Design review of a minibinder against cardiotrophin-like cytokine factor 1

The target is cardiotrophin-like cytokine factor 1 from Neopterygii.

Target sequence: MDPSHNLASERSSIESTYELTKYLEYQLKEIKDVYLTYLGPPFNEKDFSPPRPNSTALTLPSAATRLELWHGLENQARLAQNQRAYSILLAAVRELARSTLCPSLKTSLLHFCTGLDGLLGSISALMNSLGYSSPAQAAAGESLLAARPTMNDFARKVEGFWILRELQSWLWRSAKDFNRLKKRLR

Starting binder sequence: MSEAEKEFEEKFEELLERLRENPEIDNKEIIDEYFMLYYAYYEETGEPPPFSVETLKKALEEIRKELKQ

Modelled complex:
């Protein structure tokens, strides 16, 4: 197998993964606008900034909390963190779609889940192609969701707000990680 | 004044009193609680509450000025 052919294939895979990330980032921005409208006041107030839910904070990975550490990560660690984050977030968005009653919003969320599943698959395939190991991501996501307690209506809506907000942060961060990876494989 | 408005006003005043009783409290904690009250009021009445978050922020600022003196 020709090494230069492998590099071209890997570059193409990184580029398509990056483009999917940017598409999902755009799609999510539109979904968030609709979701906030659906939730109504106070979720659509510009000064509304609820605290991160304890149960969600225990299960959802934060793109922002590790900013200083993120800048020091090598590509394998960046990809592994992306893989784990999207494994958890995909499970969270699937549950959000299941519990959402508005038909058009539910349809948009399910379509987004298909794209996010594709992104997770692309990250996993890229890690495999580069010879990077990956942790057991699916079990972590299922375990965290299975442990969620009964929540009141406000807390459920705040959780949904944070799922989408955290997902947007991760998509932004991931695009930078993929650009860094692309430069490395020149 | 409706019963819901009276209840909200009482709880709003309680938020301000939390700062007077514990000046170390972060404004964010009080604002977070305000939005929980906002949600409950809107669910009951279908309307925004009689006191805005801006009114709350101004009142908290004034209380902190008084406590500094």
């Amino acid at each position: 197998m020709d090494p230069s052919h492998n590099l071209a294939s890997e570059r193409s895979s990184i580029e398509s993964t990056y483009e999917l990330t940017k598409y999902l980032e755009y799609q999510l921005k539109e979904i968030k606008d609709v979701y906030l409208t659906y939730l109504g006041p106070p979720f659509n107030e510009k000064d509304f900034s609820p605290p991160r839910p304890n149960s969600t904070a225990l299960t959802l990975p934060s793109a922002a909390t590790r900013l200083e550490l993120w800048h020091g990560l090598e590509n394998q660690a960046r990809l592994a963190q992306n893989q784990r984050a999207y494994s958890i977030l995909l499970a969270a968005v699937r549950e959000l779609a299941r519990s959402t009653l508005c038909p058009s919003l539910k349809t948009s969320l399910l379509h987004f889940c298909t794209g996010l599943d594709g992104l997770l698959g692309s990250i996993s395939a890229l890690m495999n192609s580069l010879g990077y190991s990956s942790p057991a991501q699916a079990a972590a996501g299922e375990s965290l969701l299975a442990a969620r307690p009964t929540m009141n209506d406000f807390a459920r809506k705040v959780e949904g707000f944070w799922i989408l907000r955290e997902l947007q942060s991760w998509l932004w961060r991931s695009a930078k990680d993929f650009n860094r990876l692309k430069k490395r494989l020149r | 004044m409706s019963e819901a408005e009276k209840e909200f006003e009482e709880k709003f005043e309680e938020l301000l009193e939390r700062l007077r009783e514990n000046p170390e409290i972060d404004n964010k904690e009080i604002i977070d609680e305000y939005f929980m009250l906002y949600y409950a009021y809107y669910e009951e009445t279908g309307e925004p509450p009689p006191f805005s978050v801006e009114t709350l922020k101004k009142a908290l600022e004034e209380i902190r000025k008084e406590l500094k003196q």

Every structure here is computed, and whether an edit strengthens binding, weakens it or leaves it alone is a prediction, not a measurement.

The first round makes Y38→D/Y42→F in the binder's second helix, and the variant ranks worse than its parent, the starting design. In the parent, Y38 lies against target P41 and P42 and hydrogen-bonds to target E45, while Y42 rests on P41. The variant has no reliable pose. Aspartate probably loses the ring packing and brings a negative charge near E45, though the two edits cannot be judged separately.

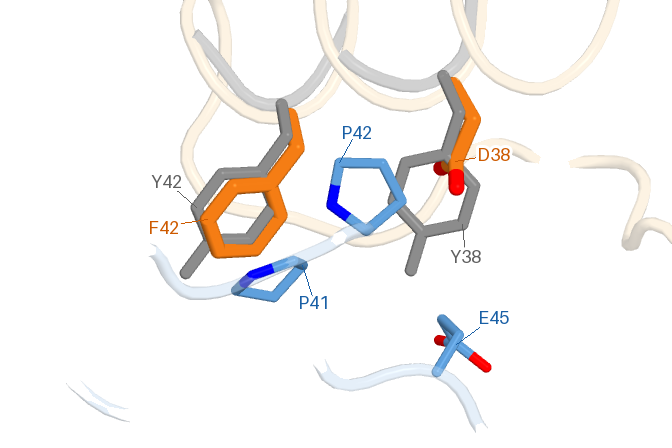
Y38→D/Y42→F overlaid on the parent's pose, with old side chains gray, new ones orange and target P41, P42 and E45 blue. The close-ups each come from a single predicted structure, whose polar contacts are dashed; a bond that most other predictions lack is treated as absent in the text.

Round two, D32→S/F35→E, is predicted to bind more weakly. The parent's D32 touches target P51, and its F35 sits against target P42, D47 and F48. How the variant docks is uncertain, but a glutamate would plausibly be a poor substitute for a ring between nonpolar side chains and an acid.

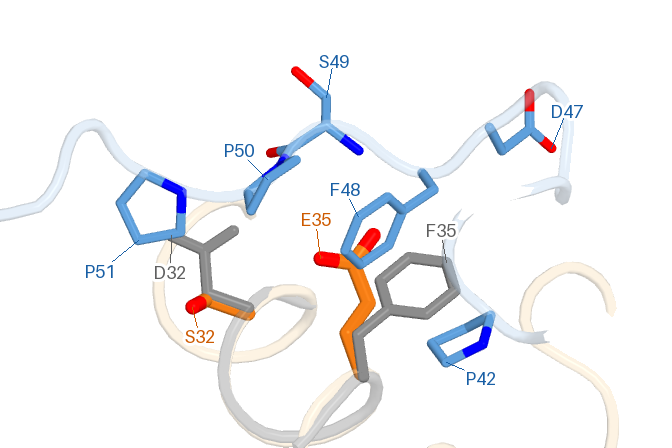
D32→S/F35→E on the parent's pose, with target P42, D47, F48, S49, P50 and P51.

In round three, Y39→V ranks worse. The binder's tyrosine contacts target P42, F43, F154 and K157 and hydrogen-bonds to K157. The variant cannot be placed with confidence, but valine is short and lacks a hydroxyl, so it probably supplies neither the reach nor the hydrogen bond.

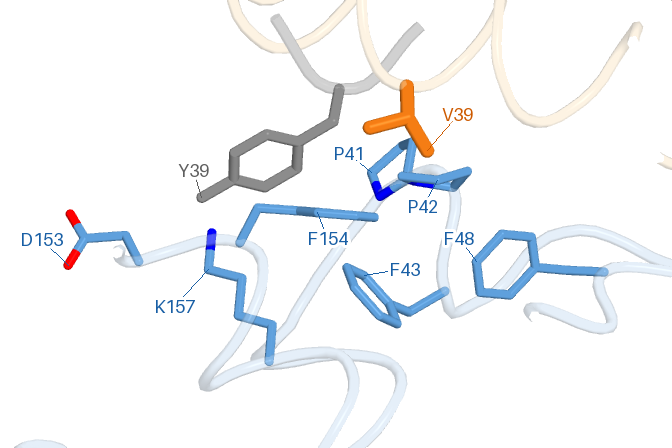
Y39→V among target P41, P42, F43, F48, D153, F154 and K157.

Round four pairs F35→V/M36→S, and predicted binding weakens. Both edits shrink side chains that touch the target, F35 at P42, D47 and F48, and M36 at F154. Lost nonpolar packing is the likely cost, although there is no trustworthy pose to confirm it.

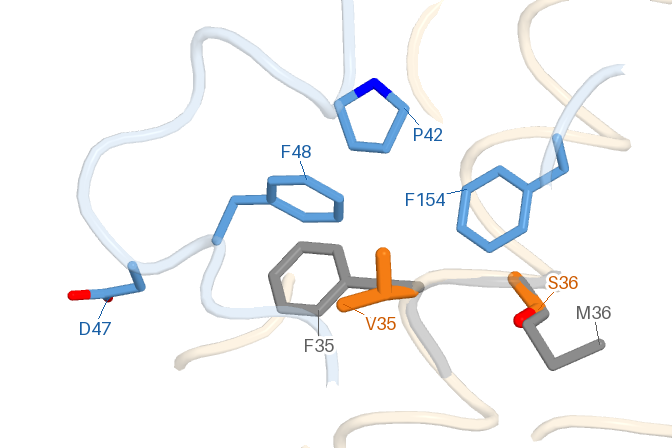
F35→V/M36→S on the parent's pose, beside target P42, D47, F48 and F154.

With D32→E/Y42→L, round five also ranks worse, leaving the starting design as parent. The edits lengthen the acid next to target P51 and remove the ring on target P41. The variant's placement is unresolved, and either edit could be responsible.

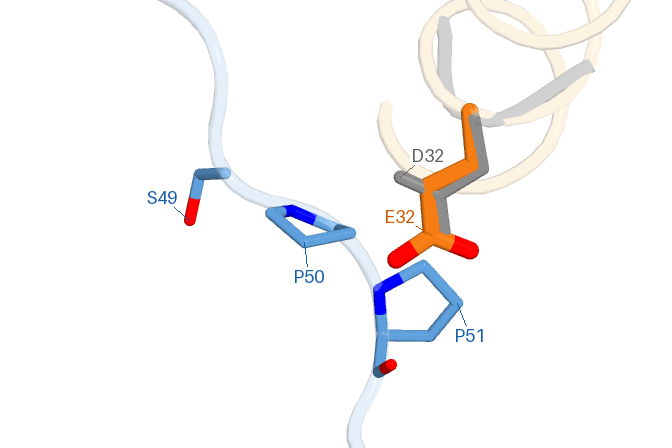
D32→E on the parent's pose, near target S49, P50 and P51.

Round six makes D32→Y, which is predicted to bind far more tightly. Where aspartate touches only target P51, tyrosine also reaches F154 and V158, suggesting that its ring covers a nonpolar patch the acid leaves exposed. Elsewhere, binder F35 gains target F154, and binder Y39 gains a hydrogen bond to target D153. Binder K28 trades its hydrogen bond to the target's S49 backbone for packing against P51, and binder K57 loses its salt bridge to target D47. This variant becomes the parent.

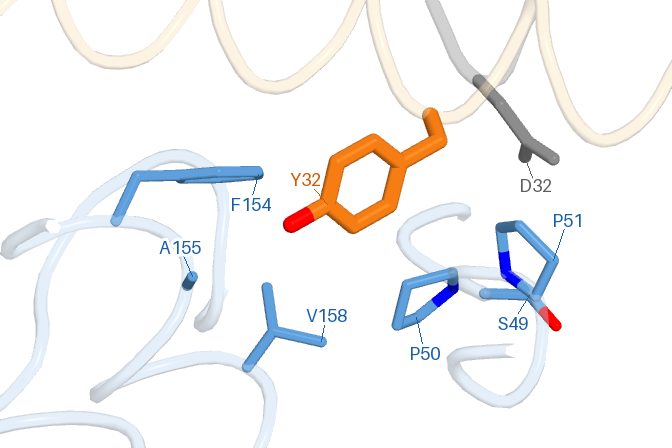
D32→Y with target S49, P50, P51, F154, A155 and V158.

At the same position, Y32→V in round seven ranks far worse. No dependable pose emerges, but valine is probably too short to span target P51, F154 and V158 as tyrosine does. Being nonpolar does not appear to be enough here.

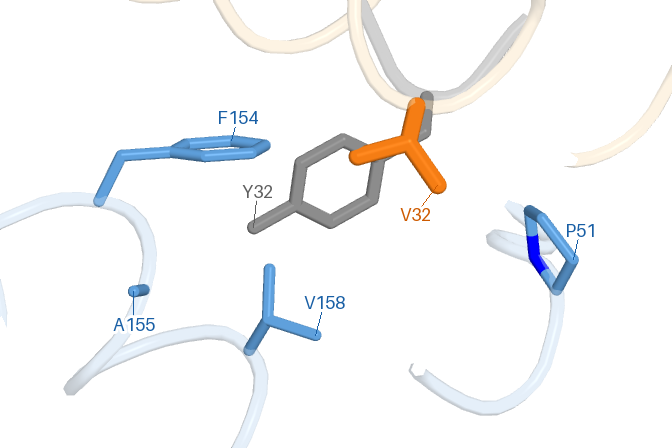
Y32→V beside target P51, F154, A155 and V158.

Round eight tries Y32→L/Y42→F and is predicted to bind more weakly. Leucine keeps target P51 and F154 but misses V158, while phenylalanine still lies on target P41. Binder E43 also comes near the like-charged target D153. The shorter reach at position 32 is a reasonable suspect, though that repulsion or the missing hydroxyl at position 42 may contribute.

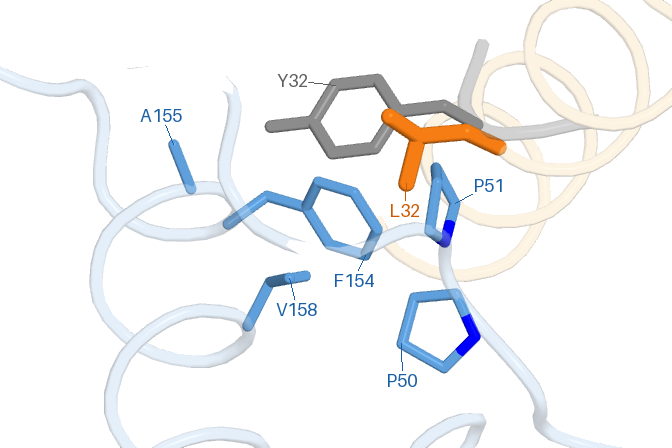
Y32→L with target P50, P51, F154, A155 and V158.

In round nine, N27→D/A59→G leaves the ranking about the same. These binder positions, in the second and third helices, make no lasting contact with the target before or after editing. The parent is retained.

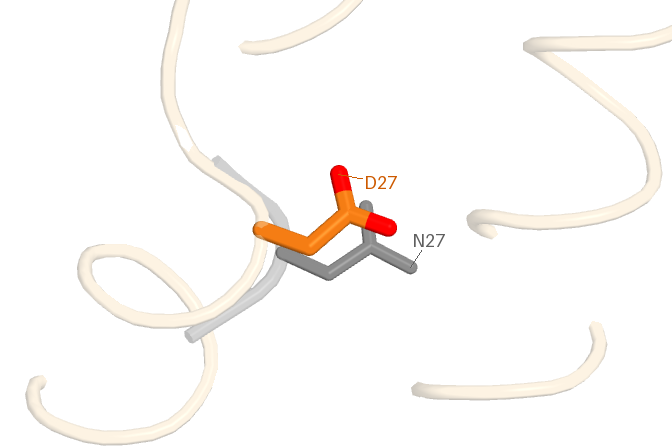
N27→D, with no target residue near enough to draw.

Round ten tests F35→V alone, and the variant ranks far worse. In this parent, the phenylalanine touches P42 and F48 in a target loop and F154 in a target helix. The variant's contacts are uncertain, but the single edit suggests that a large side chain is needed to bridge these two parts of the target.

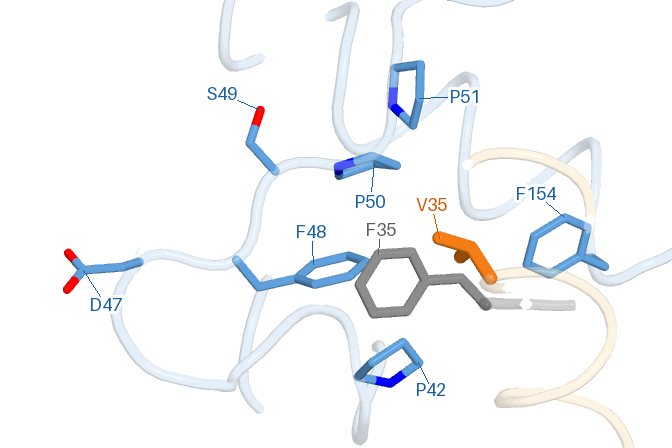
F35→V among target P42, D47, F48, S49, P50, P51 and F154.

For K28→M/Y42→E in round eleven, predicted binding is far weaker. The parent's K28 leans on target P51 and its Y42 on target P41, while the variant has no convincing pose. Glutamate would offer proline a poorer surface than a ring does, but the loss of the lysine may matter too.

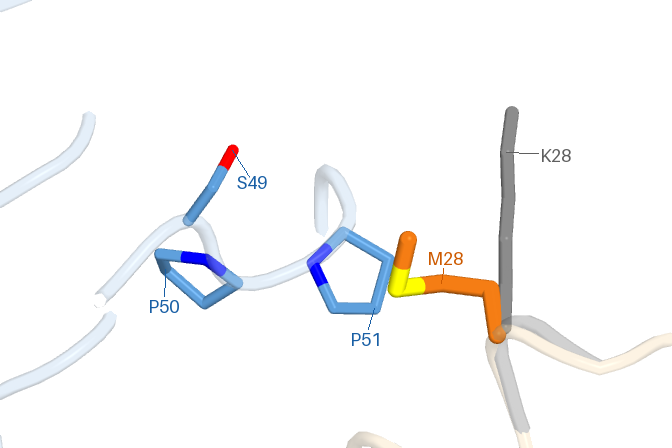
K28→M on the parent's pose, near target S49, P50 and P51.

Round twelve combines F35→W/E54→K and ranks better. Tryptophan keeps target P42, F48 and F154 and adds D47 and P50. In the binder's third helix, lysine turns a close approach of like charges into a salt bridge with target D47. Broader packing and better charge pairing could both help, and the two edits pass together into the new parent.

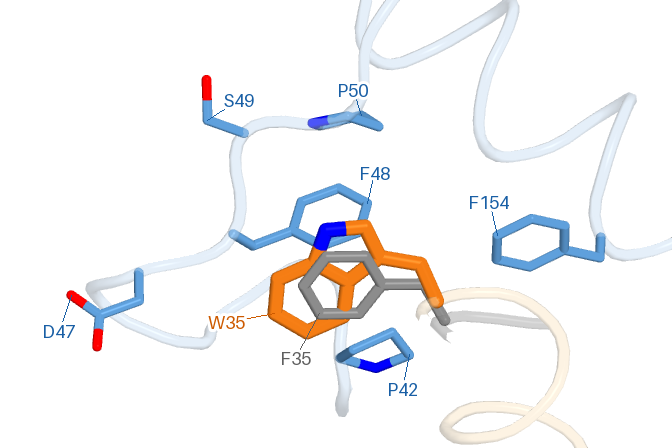
F35→W with target P42, D47, F48, S49, P50 and F154.

Y32→K/Y38→F, in round thirteen, is predicted to bind far more weakly. Lysine puts a charge where tyrosine covers target P51, F154 and V158, and phenylalanine lacks the hydroxyl that Y38 offers to target E45. Either could be costly, but with paired edits and an unreliable pose, their shares remain unknown.

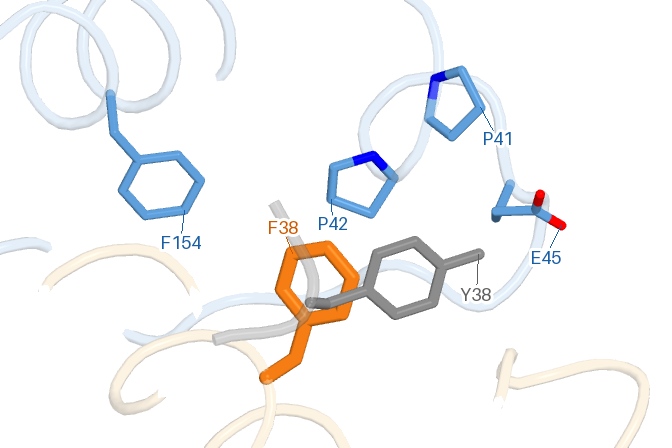
Y38→F beside target P41, P42, E45 and F154.

Round fourteen makes M36→E/P48→K, and the design is predicted to bind more tightly. Glutamate preserves methionine's contact with target F154 and adds a hydrogen bond to target N152. In a binder loop, lysine forms a salt bridge with target E45 where proline has no persistent contact. Each new charge has a polar partner, which may explain the gain, though neither edit is tested alone. Both carry forward.

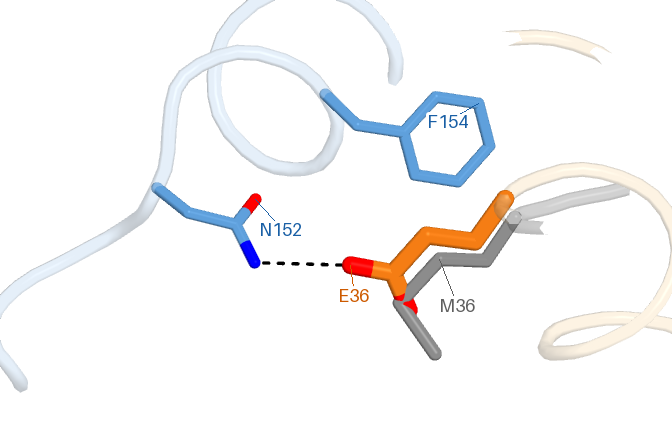
M36→E next to target N152 and F154.

In round fifteen, Y42→K ranks far worse. Tyrosine rests on target P41, whereas lysine holds no stable contact, and the binder shifts. Its K28 loses target P51 and its W35 loses target D47 and F48. New contacts form, from binder Y32 to target P50 and from W35 to P41, along with a hydrogen bond from Y39 to the P41 backbone, but they apparently do not compensate. The ring at position 42 may help hold the helix in place.

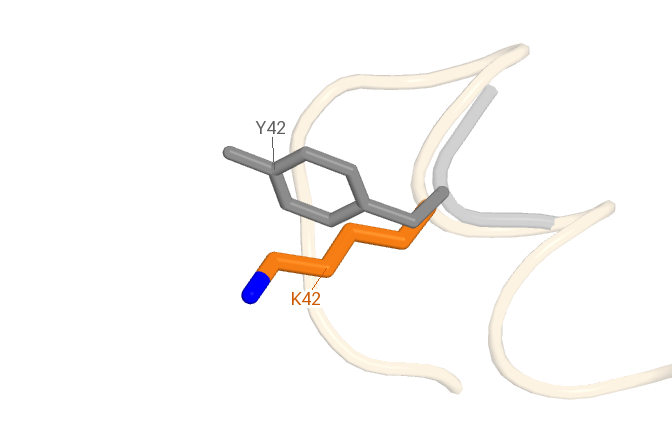
Y42→K with the parent binder overlaid on the new pose and no target residue close enough to draw.

Round sixteen, I30→L, leaves predicted binding essentially unchanged. Although the position lies in the binder's second helix, neither side chain consistently meets the target. The edit is not kept.

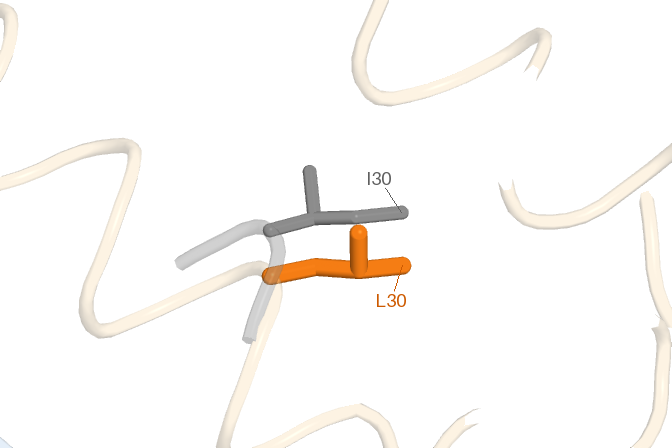
I30→L, with no target residue in drawing range.

E21→N in round seventeen ranks about level with the parent, which stays in place. This position in the binder's first helix has no sustained target contact with either residue.

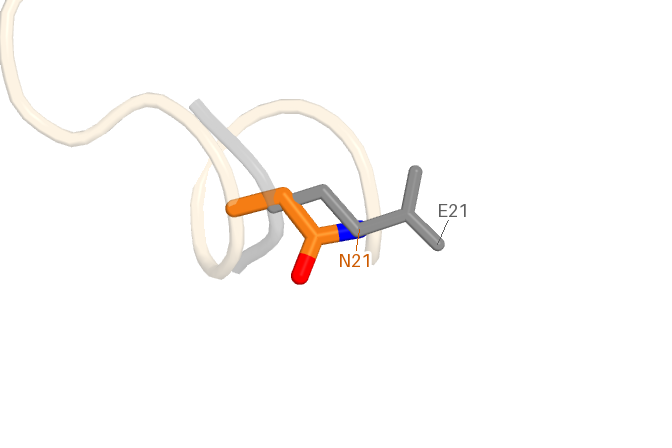
E21→N, with no target residue close enough to show.

The best design is the one from round fourteen. It carries D32→Y/F35→W/M36→E/P48→K/E54→K, ranks far better than the start and has a confidently predicted interface.

Final binder sequence: MSEAEKEFEEKFEELLERLRENPEIDNKEIIYEYWELYYAYYEETGEKPPFSVKTLKKALEEIRKELKQ

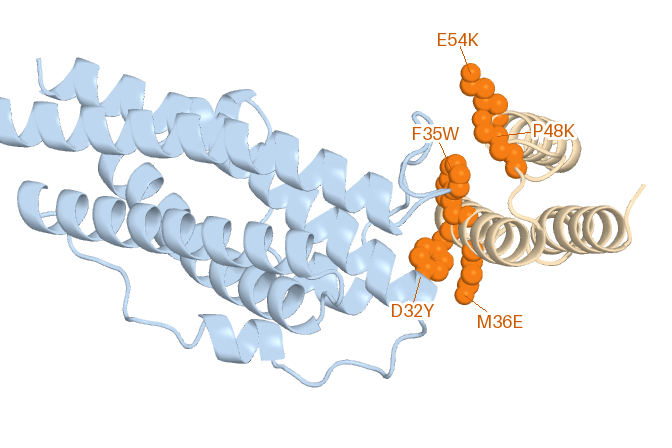
The final complex, with the target pale blue, the binder pale orange and side chains that differ from the start as orange spheres.

The predictions favor a helix that presents aromatic side chains to the target's prolines and phenylalanines. At binder position 32, tyrosine spans target P51, F154 and V158 and gives the only gain traced to a single edit. Position 35 suits a large ring, with tryptophan joining the target loop to F154. Tyrosines at 38 and 39 combine packing with hydrogen bonds, the first to target E45 and the second to target D153 and K157. Flanking them, binder Y42 covers target P41 and binder K28 lies against target P51.

Around this core, the predictions favor charges that have partners, such as binder E36 with target N152 and binder K48 with target E45. Binder K54 removes an acid near target D47, but its salt bridge is not among the final design's contacts, so that pairing is less certain. The clearest things to avoid are a short side chain such as valine at 32, 35 or 39 and lysine at 42. Other charged replacements for the core rings also accompany weaker predicted binding, though only in paired edits.